Fitting an antibody Fv to a ferredoxin surface

A surface that mixes nonpolar side chains with charges and exposed backbone poses a chemical problem: a binder has to cover the greasy parts without leaving buried polar groups short of partners. Here that surface belongs to a 4Fe-4S ferredoxin-type domain-containing protein from Clostridia. All structures and binding outcomes below are computed predictions, with no experiment behind them.

Target: MVIIDNNYCKGCFLCMHYCPKKIIDKSTNINGKGYAVPYIANPEECSNCKTCELICPELAITVEEGDN

Starting Fv: VH: QVQLVQSGAEVKKPGASVKVSCKASGYNLYDYFIHWVRQAPGQGLEWMGTIIIYADYINYAQKFQGRVSMTRDTSTSTVYMELSSLRYEDTAVYYCAREDGIDFYSSSKSSIIGLSYWGQGTLVTVSS VL: QSVLTQPASVSGSPGQSITISCTGTSSDVGYFYFVSWYQQHPGKAPKLMIYEESNRASGVSSRFSGSKSGNTASLTISGLQAEDEADYYCFSLLGGFQQVFGGGTKLTVL

Predicted complex (target, then binder):
Amino acid sequence: MVIIDNNYCKGCFLCMHYCPKKIIDKSTNINGKGYAVPYIANPEECSNCKTCELICPELAITVEEGDN
Amino acid sequence: QVQLVQSGAEVKKPGASVKVSCKASGYNLYDYFIHWVRQAPGQGLEWMGTIIIYADYINYAQKFQGRVSMTRDTSTSTVYMELSSLRYEDTAVYYCAREDGIDFYSSSKSSIIGLSYWGQGTLVTVSS
Amino acid sequence: QSVLTQPASVSGSPGQSITISCTGTSSDVGYFYFVSWYQQHPGKAPKLMIYEESNRASGVSSRFSGSKSGNTASLTISGLQAEDEADYYCFSLLGGFQQVFGGGTKLTVL
Repeated sequence: MVIIDNNYCKGCFLCMHYCPKKIIDKSTNINGKGYAVPYIANPEECSNCKTCELICPELAITVEEGDN
Repeated sequence: QVQLVQSGAEVKKPGASVKVSCKASGYNLYDYFIHWVRQAPGQGLEWMGTIIIYADYINYAQKFQGRVSMTRDTSTSTVYMELSSLRYEDTAVYYCAREDGIDFYSSSKSSIIGLSYWGQGTLVTVSS
Repeated sequence: QSVLTQPASVSGSPGQSITISCTGTSSDVGYFYFVSWYQQHPGKAPKLMIYEESNRASGVSSRFSGSKSGNTASLTISGLQAEDEADYYCFSLLGGFQQVFGGGTKLTVL
């Protein structure tokens, strides 16, 4: 499960760019700092590779290996 | 054609600052990443940081944090790298390079994750 | 120094094949993905040869190929030619959007 803390996000979209399954999209939401933020469009297709967690320079993303 | 044209060579004294420009043409600067990479004489390539134009976001290499500043001027299609508190070991050729970013304006696009286009390099010499 | 280790030099004769390795010093860092390879002739800017481990950049000869296994990426050049004599660098993405070049490998064609 991919958890994005929108409060830390600065809208760089590196997670979207580097997602090998291309399941991260730009949301219509703007966080309290004025940044557009990502969301997980197709969470069922996630391979749990943790690229998005590891790449995020703001440490805004956590990938938890959960069954649901 | 995609081109990155950099400003000319500079000679600086220790403790000064240098600002190198990189003018992009043949594409929309906004949609891409610009990396800065340097190479000291006889040495390897060293990544300095990346400016993500569309996100107004800059990620600096840890080594240069606090001494480097990267800026953009989208009206002139130009990015800048400024290095302050110069030392002799900062003598190097400084390159800008483009990486494909997320194309928010196109219906679909295959991104290349790699530094596809490079500027010609800017020699900065630090000497007293 | 660099978390990506390359041999300092390799050599081969015209027509031979050679392989340049790029090995991470940490399994969590040095073999992440999106490894790319750059060729640099003296006095010139680097040129992208291979991206995303195994894809040839536009206009790059099929004599160049890339692969990755575990924490080691490899650039292989077959049918060596004199113009292949250059410096070669691997480049990889690290955590926190930090990035690193390998130390570089000088290829000599004898």

Binder residues carry HC or LC for the heavy or light chain, and residues without a prefix belong to the target. Numbering is sequential along each chain.

In the starting model, HC F33 in CDR-H1 rests on the helical residues L14 and H17, and HC I102 in CDR-H3 also meets H17. In CDR-H2, HC I52 touches L14, HC Y54 hydrogen-bonds to the C12 backbone, and HC Y57 lies against loop residue P57. In CDR-L1, LC Y33 meets P20 and LC F34 meets Y18, while LC F97 in CDR-L3 covers Y18 and I55. This design is the first baseline, and a mutant takes over only if it is predicted to bind better.

The LC Y33E mutant is compared with the baseline, and its predicted binding is equivalent. Glutamate lies against P20 as tyrosine did, so this contact does not seem to need a ring. HC S108 gains contact with M16 and a hydrogen bond to D25, without net benefit.

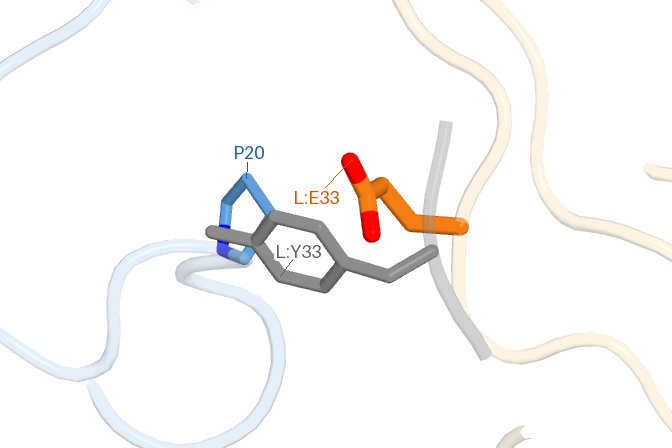
LC Y33E near P20, with the old binder laid onto the new pose, the old side chain gray, the new one orange and the target blue. In every panel, a dashed line is a polar contact in that particular model; the text goes by what most predictions agree on, which may be fewer bonds.

When introduced into CDR-H3, HC I113V has no real effect on predicted binding. Isoleucine has no lasting target contact, whereas the shorter valine settles against Y18. An added contact is not necessarily an improvement.

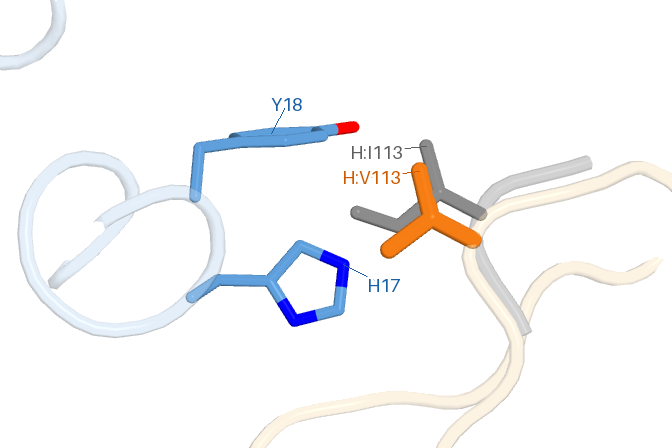
HC I113V beside target H17 and Y18.

Mutant LC G95T behaves in the model like the baseline. Neither glycine nor threonine holds a target contact at this CDR-L3 position, so the added hydroxyl and methyl groups apparently go unused.

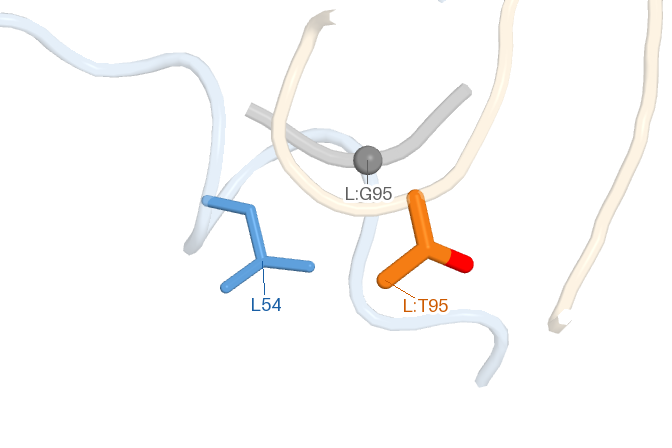
LC G95T near target L54, with the old binder laid onto the new pose.

The mutant with HC F104N and LC Y33F is judged equivalent in predicted binding. HC position 104 in CDR-H3 only grazes K26 with either side chain. Without its hydroxyl, the LC 33 ring trades P20 for T51 and L54. LC Y31 also reaches L54 and HC E99 hydrogen-bonds to H17, but the rearrangement brings no advantage.

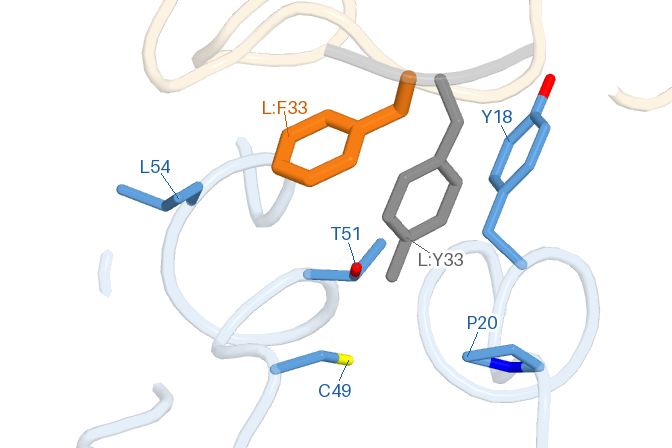
LC Y33F among target Y18, P20, C49, T51 and L54.

Introduced together, HC F33I, LC Y33G and LC L93V leave predicted binding about the same. HC I33 loses L14 and only brushes H17, and LC G33 gives up P20. In CDR-L3, LC V93 sits against Y18 and I55, where leucine hardly reached Y18. The pose shifts, bringing HC F104 to M16, LC F34 to T51 and HC E99 into a hydrogen bond with H17. These gains may offset the lost rings.

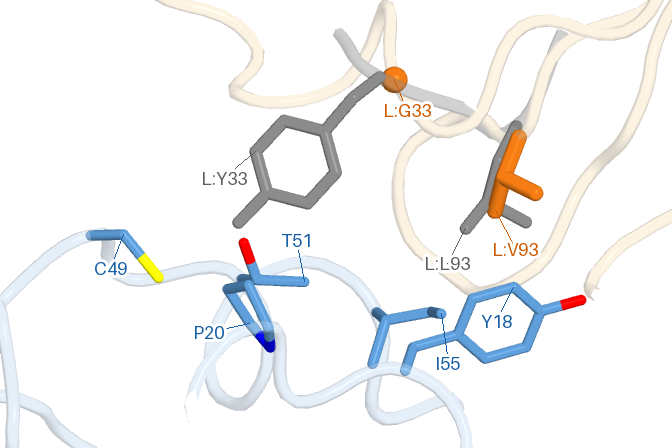
LC L93V and LC Y33G with target Y18, P20, T51 and I55.

The mutant carrying HC E99D, LC L93I and LC G95V also models as an equivalent binder. Shortening the CDR-H3 acid removes a faint contact with H17 and keeps one with Y18. LC I93 engages Y18 and I55, and LC V95 just reaches L54. In the shifted pose, HC F104 gains M16 while LC Y33 loses P20. The starting design is still the baseline.

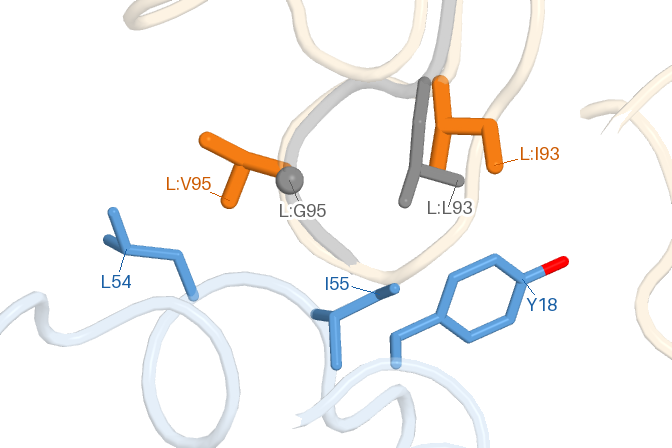
LC L93I and LC G95V with target Y18, L54 and I55.

Set against the baseline, the mutant with HC I102K, LC F32D and LC G96P is predicted to bind worse. Beforehand, HC I102 rests on H17, LC G96 skims L54 and LC F32 has no stable target contact. The mutant cannot be placed reliably, so no new contacts explain the loss. Either new charge, or a loop stiffened by proline, could be responsible.

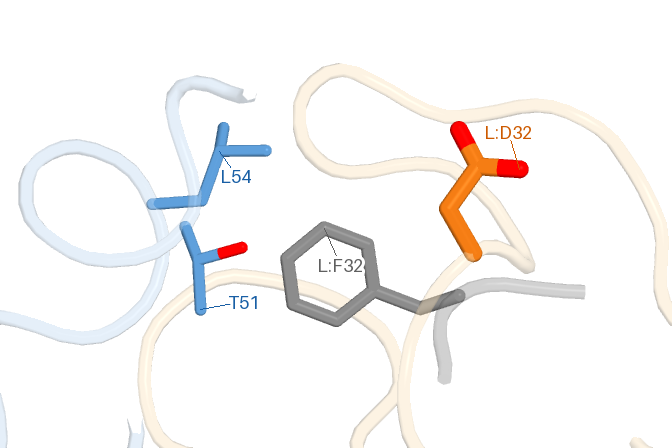
LC F32D near target T51 and L54, with the mutant laid onto the earlier pose.

Introducing HC I52P, HC Y57W and HC G101N impairs predicted binding. HC P52 leaves L14 and only grazes C12, while HC W57 spreads from P57 onto C12 and L14. HC N101 touches and hydrogen-bonds to H17, which glycine did not engage. Elsewhere, HC contacts form with F13, M16 and H17, and LC Y33 loses P20. The mostly richer contacts do not explain the decline, though proline may distort CDR-H2.

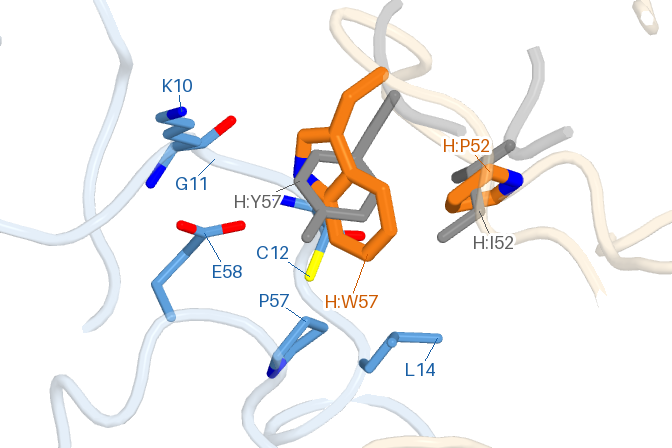
HC Y57W and HC I52P with target K10, C12, L14, P57 and E58.

The mutant with LC F34Y and LC G96L behaves as an improved binder in the prediction. LC Y34 keeps the ring contact with Y18 and adds a hydrogen bond to its backbone. LC L96 reaches L59 and makes a backbone-to-backbone hydrogen bond with L54, which glycine only skimmed. HC E99 also bonds to H17, and HC F104 meets M16. Pairing backbone groups beside nonpolar contacts plausibly helps, although neither replacement is tested alone. Both enter the baseline.

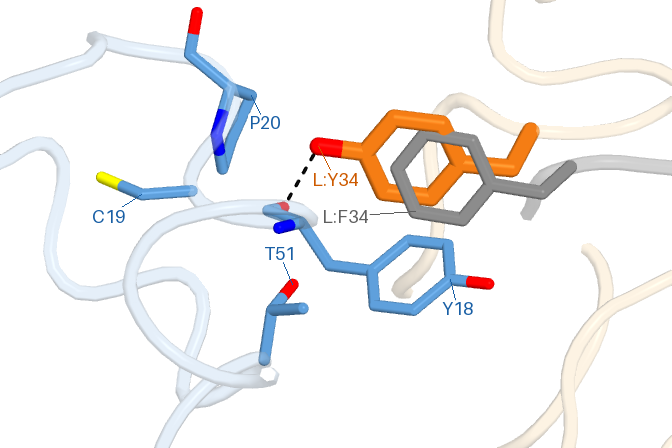
LC F34Y beside target Y18, C19, P20 and T51.

The HC N59V mutant is compared with this new baseline, and its predicted binding is better. Asparagine at this CDR-H2 position makes no lasting target contact, while valine lies against P57. A small nonpolar side chain probably suits the hydrocarbon ring of proline. The gain comes despite LC F97 losing its contact with I55, and HC V59 is carried forward.

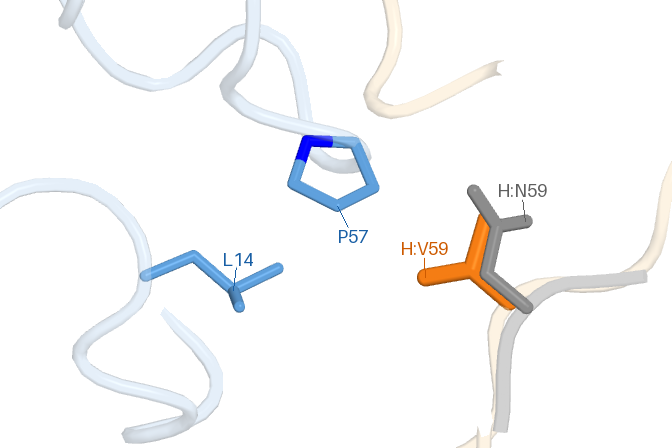
HC N59V beside target L14 and P57.

Together, HC A55I and HC F104I severely impair predicted binding. In the baseline, HC A55 in CDR-H2 sits lightly by G11 and C12, and HC F104 covers F13, M16 and K26. The mutant adopts a different pose, with HC I55 on L54 and HC I104 on P57. Since HC F104N was tolerated in an earlier background, crowding at HC 55 is a reasonable suspect, but the effects are not separated.

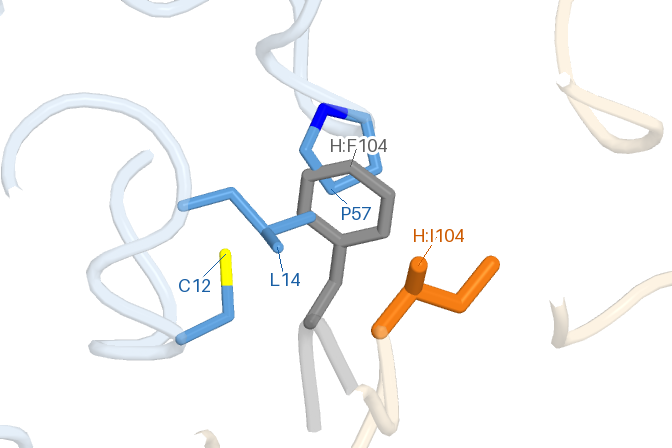
HC F104I with target C12, L14 and P57, with the old binder laid onto the new pose.

The mutant with HC Y57F, LC Y33N and LC Y34W models as a compromised binder. By now, baseline HC Y57 lies across K10, C12, P57 and E58 and hydrogen-bonds to E58. In the mutant's different pose, HC F57 meets I55 instead. LC W34 leaves Y18 to bond with the H17 backbone, LC N33 exchanges a faint T51 contact for a bond to the P20 backbone, and both touch K22. Losing the hydroxyls at HC 57 and LC 34 may remove anchors for the earlier orientation.

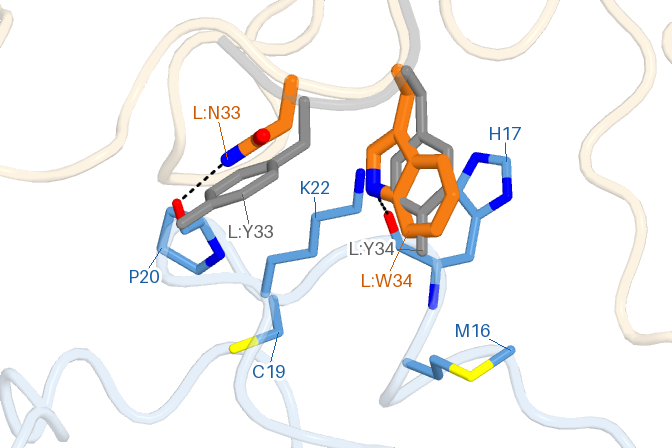
LC Y34W and LC Y33N with target H17, P20 and K22, with the old binder laid onto the new pose.

The HC Y57V mutant is judged far worse than the baseline in predicted binding. Valine keeps P57 and picks up L14 as the pose shifts, but K10, C12 and E58 are lost, along with the hydrogen bond. This single replacement isolates the position and suggests that tyrosine's reach, broad ring and polar tip are hard to spare.

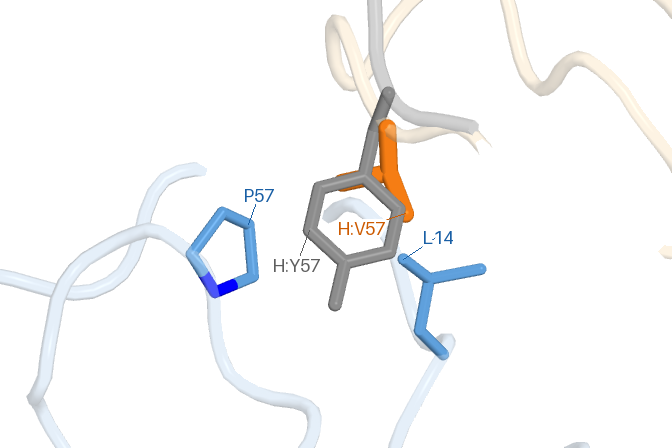
HC Y57V with target L14 and P57, with the old binder laid onto the new pose.

When introduced together, HC E99V, LC Y31R and LC G95I improve predicted binding. HC V99 gives up glutamate's hydrogen bond, by this stage made to Y18, and holds no target contact. LC R31 in CDR-L1 and LC I95 both settle against L54, which the tyrosine did not steadily reach and the glycine only brushed. Covering this leucine with isoleucine and the aliphatic stem of arginine may supply the gain, but the shares are unknown. All three replacements join the baseline.

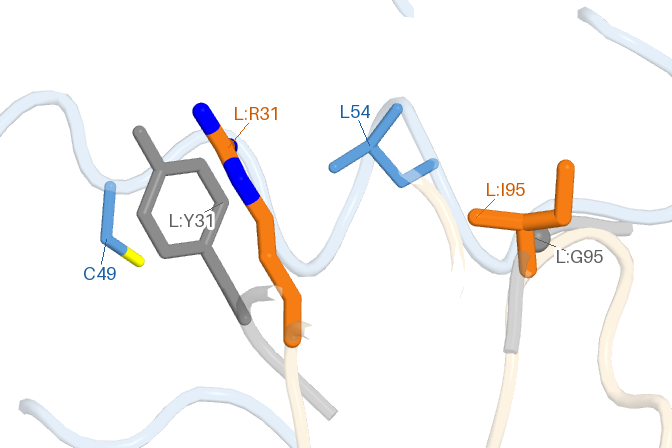
LC Y31R and LC G95I with target C49 and L54.

The mutant with HC Y57S, HC I102L and HC K109S behaves as a badly compromised binder in the model. HC S57 still hydrogen-bonds to E58 but loses the ring's broad contact. HC L102 stays on H17, and HC 109 remains marginal at K22. HC I52 moves from L14 to C12, HC A55 also meets C12, and H17 loses both HC F33 and its bond to HC Y54. Read alongside HC Y57V, this suggests that a hydrogen bond alone cannot stand in for tyrosine.

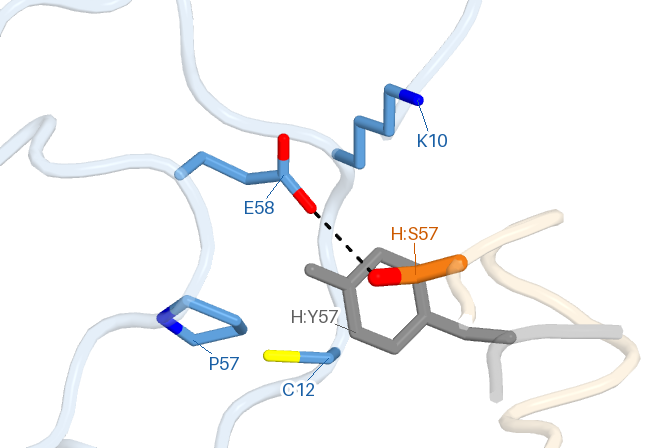
HC Y57S with target K10, C12, P57 and E58.

Compared with the baseline, the mutant with HC F33N, HC I112M and LC Y33W has far worse predicted binding. Beforehand, HC F33 covers L14 and H17, HC I112 in CDR-H3 rests on Y18, and LC Y33 has no persistent contact. No trustworthy pose emerges for the mutant. Isoleucine was tolerated at HC 33 in an earlier combination, so asparagine's polarity may be the trouble, though either other replacement could contribute.

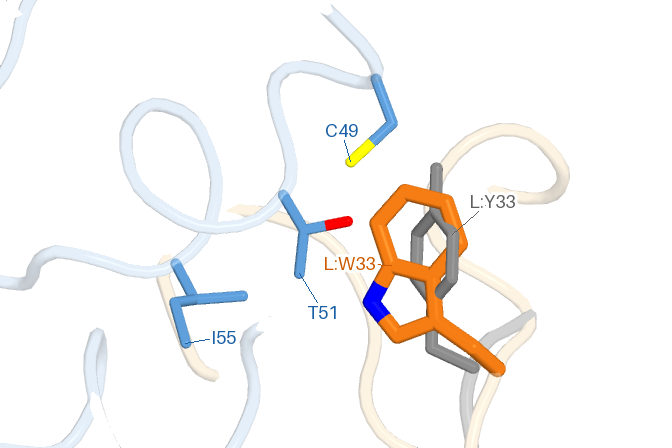
LC Y33W near target C49, T51 and I55, with the mutant laid onto the earlier pose.

Introducing HC F33T, HC I52T and HC I102V sharply impairs predicted binding. The original side chains jointly cover L14 and H17. All become smaller, the threonines add polarity, and the model finds no dependable placement. Loss of nonpolar cover over this helix is a plausible cause, with no single replacement identifiable as the culprit.

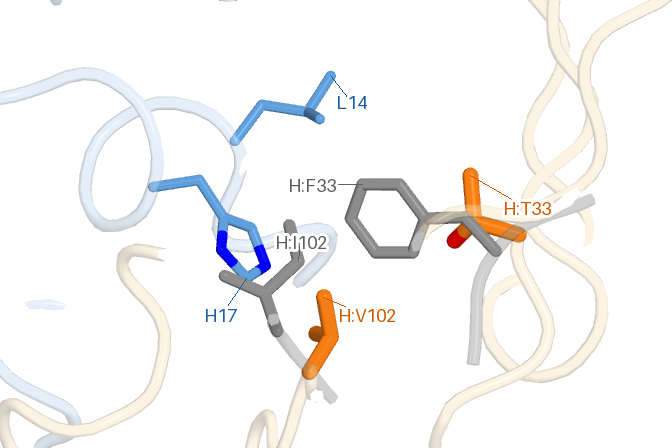
HC F33T and HC I102V with target L14 and H17.

The best design carries HC N59V, HC E99V, LC Y31R, LC F34Y, LC G95I and LC G96L. It is predicted to bind far better than the start, and its interface is modelled with confidence.

Final Fv: VH: QVQLVQSGAEVKKPGASVKVSCKASGYNLYDYFIHWVRQAPGQGLEWMGTIIIYADYIVYAQKFQGRVSMTRDTSTSTVYMELSSLRYEDTAVYYCARVDGIDFYSSSKSSIIGLSYWGQGTLVTVSS VL: QSVLTQPASVSGSPGQSITISCTGTSSDVGRFYYVSWYQQHPGKAPKLMIYEESNRASGVSSRFSGSKSGNTASLTISGLQAEDEADYYCFSLLILFQQVFGGGTKLTVL

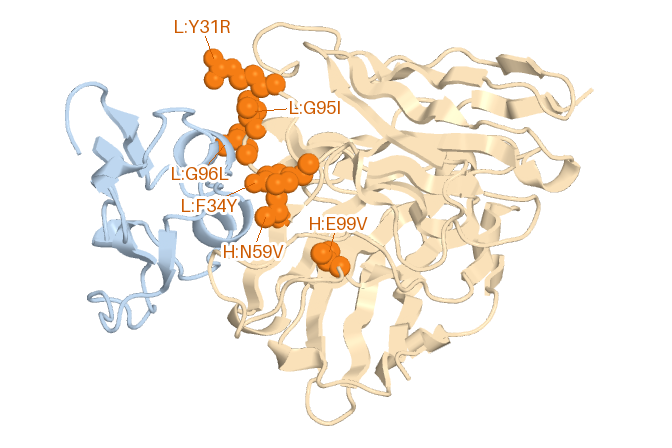
The final complex, with the target pale blue, the binder pale orange and the side chains that differ from the start as orange spheres.

On the heavy chain, the predictions favor tyrosine at HC 57, spanning K10, C12, P57 and E58, and a small nonpolar valine at HC 59 against P57. Single replacements support both choices. Less directly, they favor hydrophobic side chains at HC 33, HC 52 and HC 102 over L14 and H17. The final model also has HC Y54 hydrogen-bonding to C12 and H17, HC F104 to K26, and HC S108 and HC S110 to K22, with HC I112 resting on Y18.

On the light chain, the favored combinations put a hydrogen-bonding ring, LC Y34, against Y18 and surround L54 with the aliphatic surfaces of LC R31 and LC I95 and the backbone of LC L96. LC L93 and LC F97 complete the contact around Y18 and I55, while LC 33 tolerates several quite different residues. The predictions argue most clearly against shrinking HC Y57. With less certainty, because the replacements come in groups, they also argue against polar side chains in place of the hydrophobic cover on L14 and H17, extra bulk at HC 55, and proline at HC 52 or LC 96.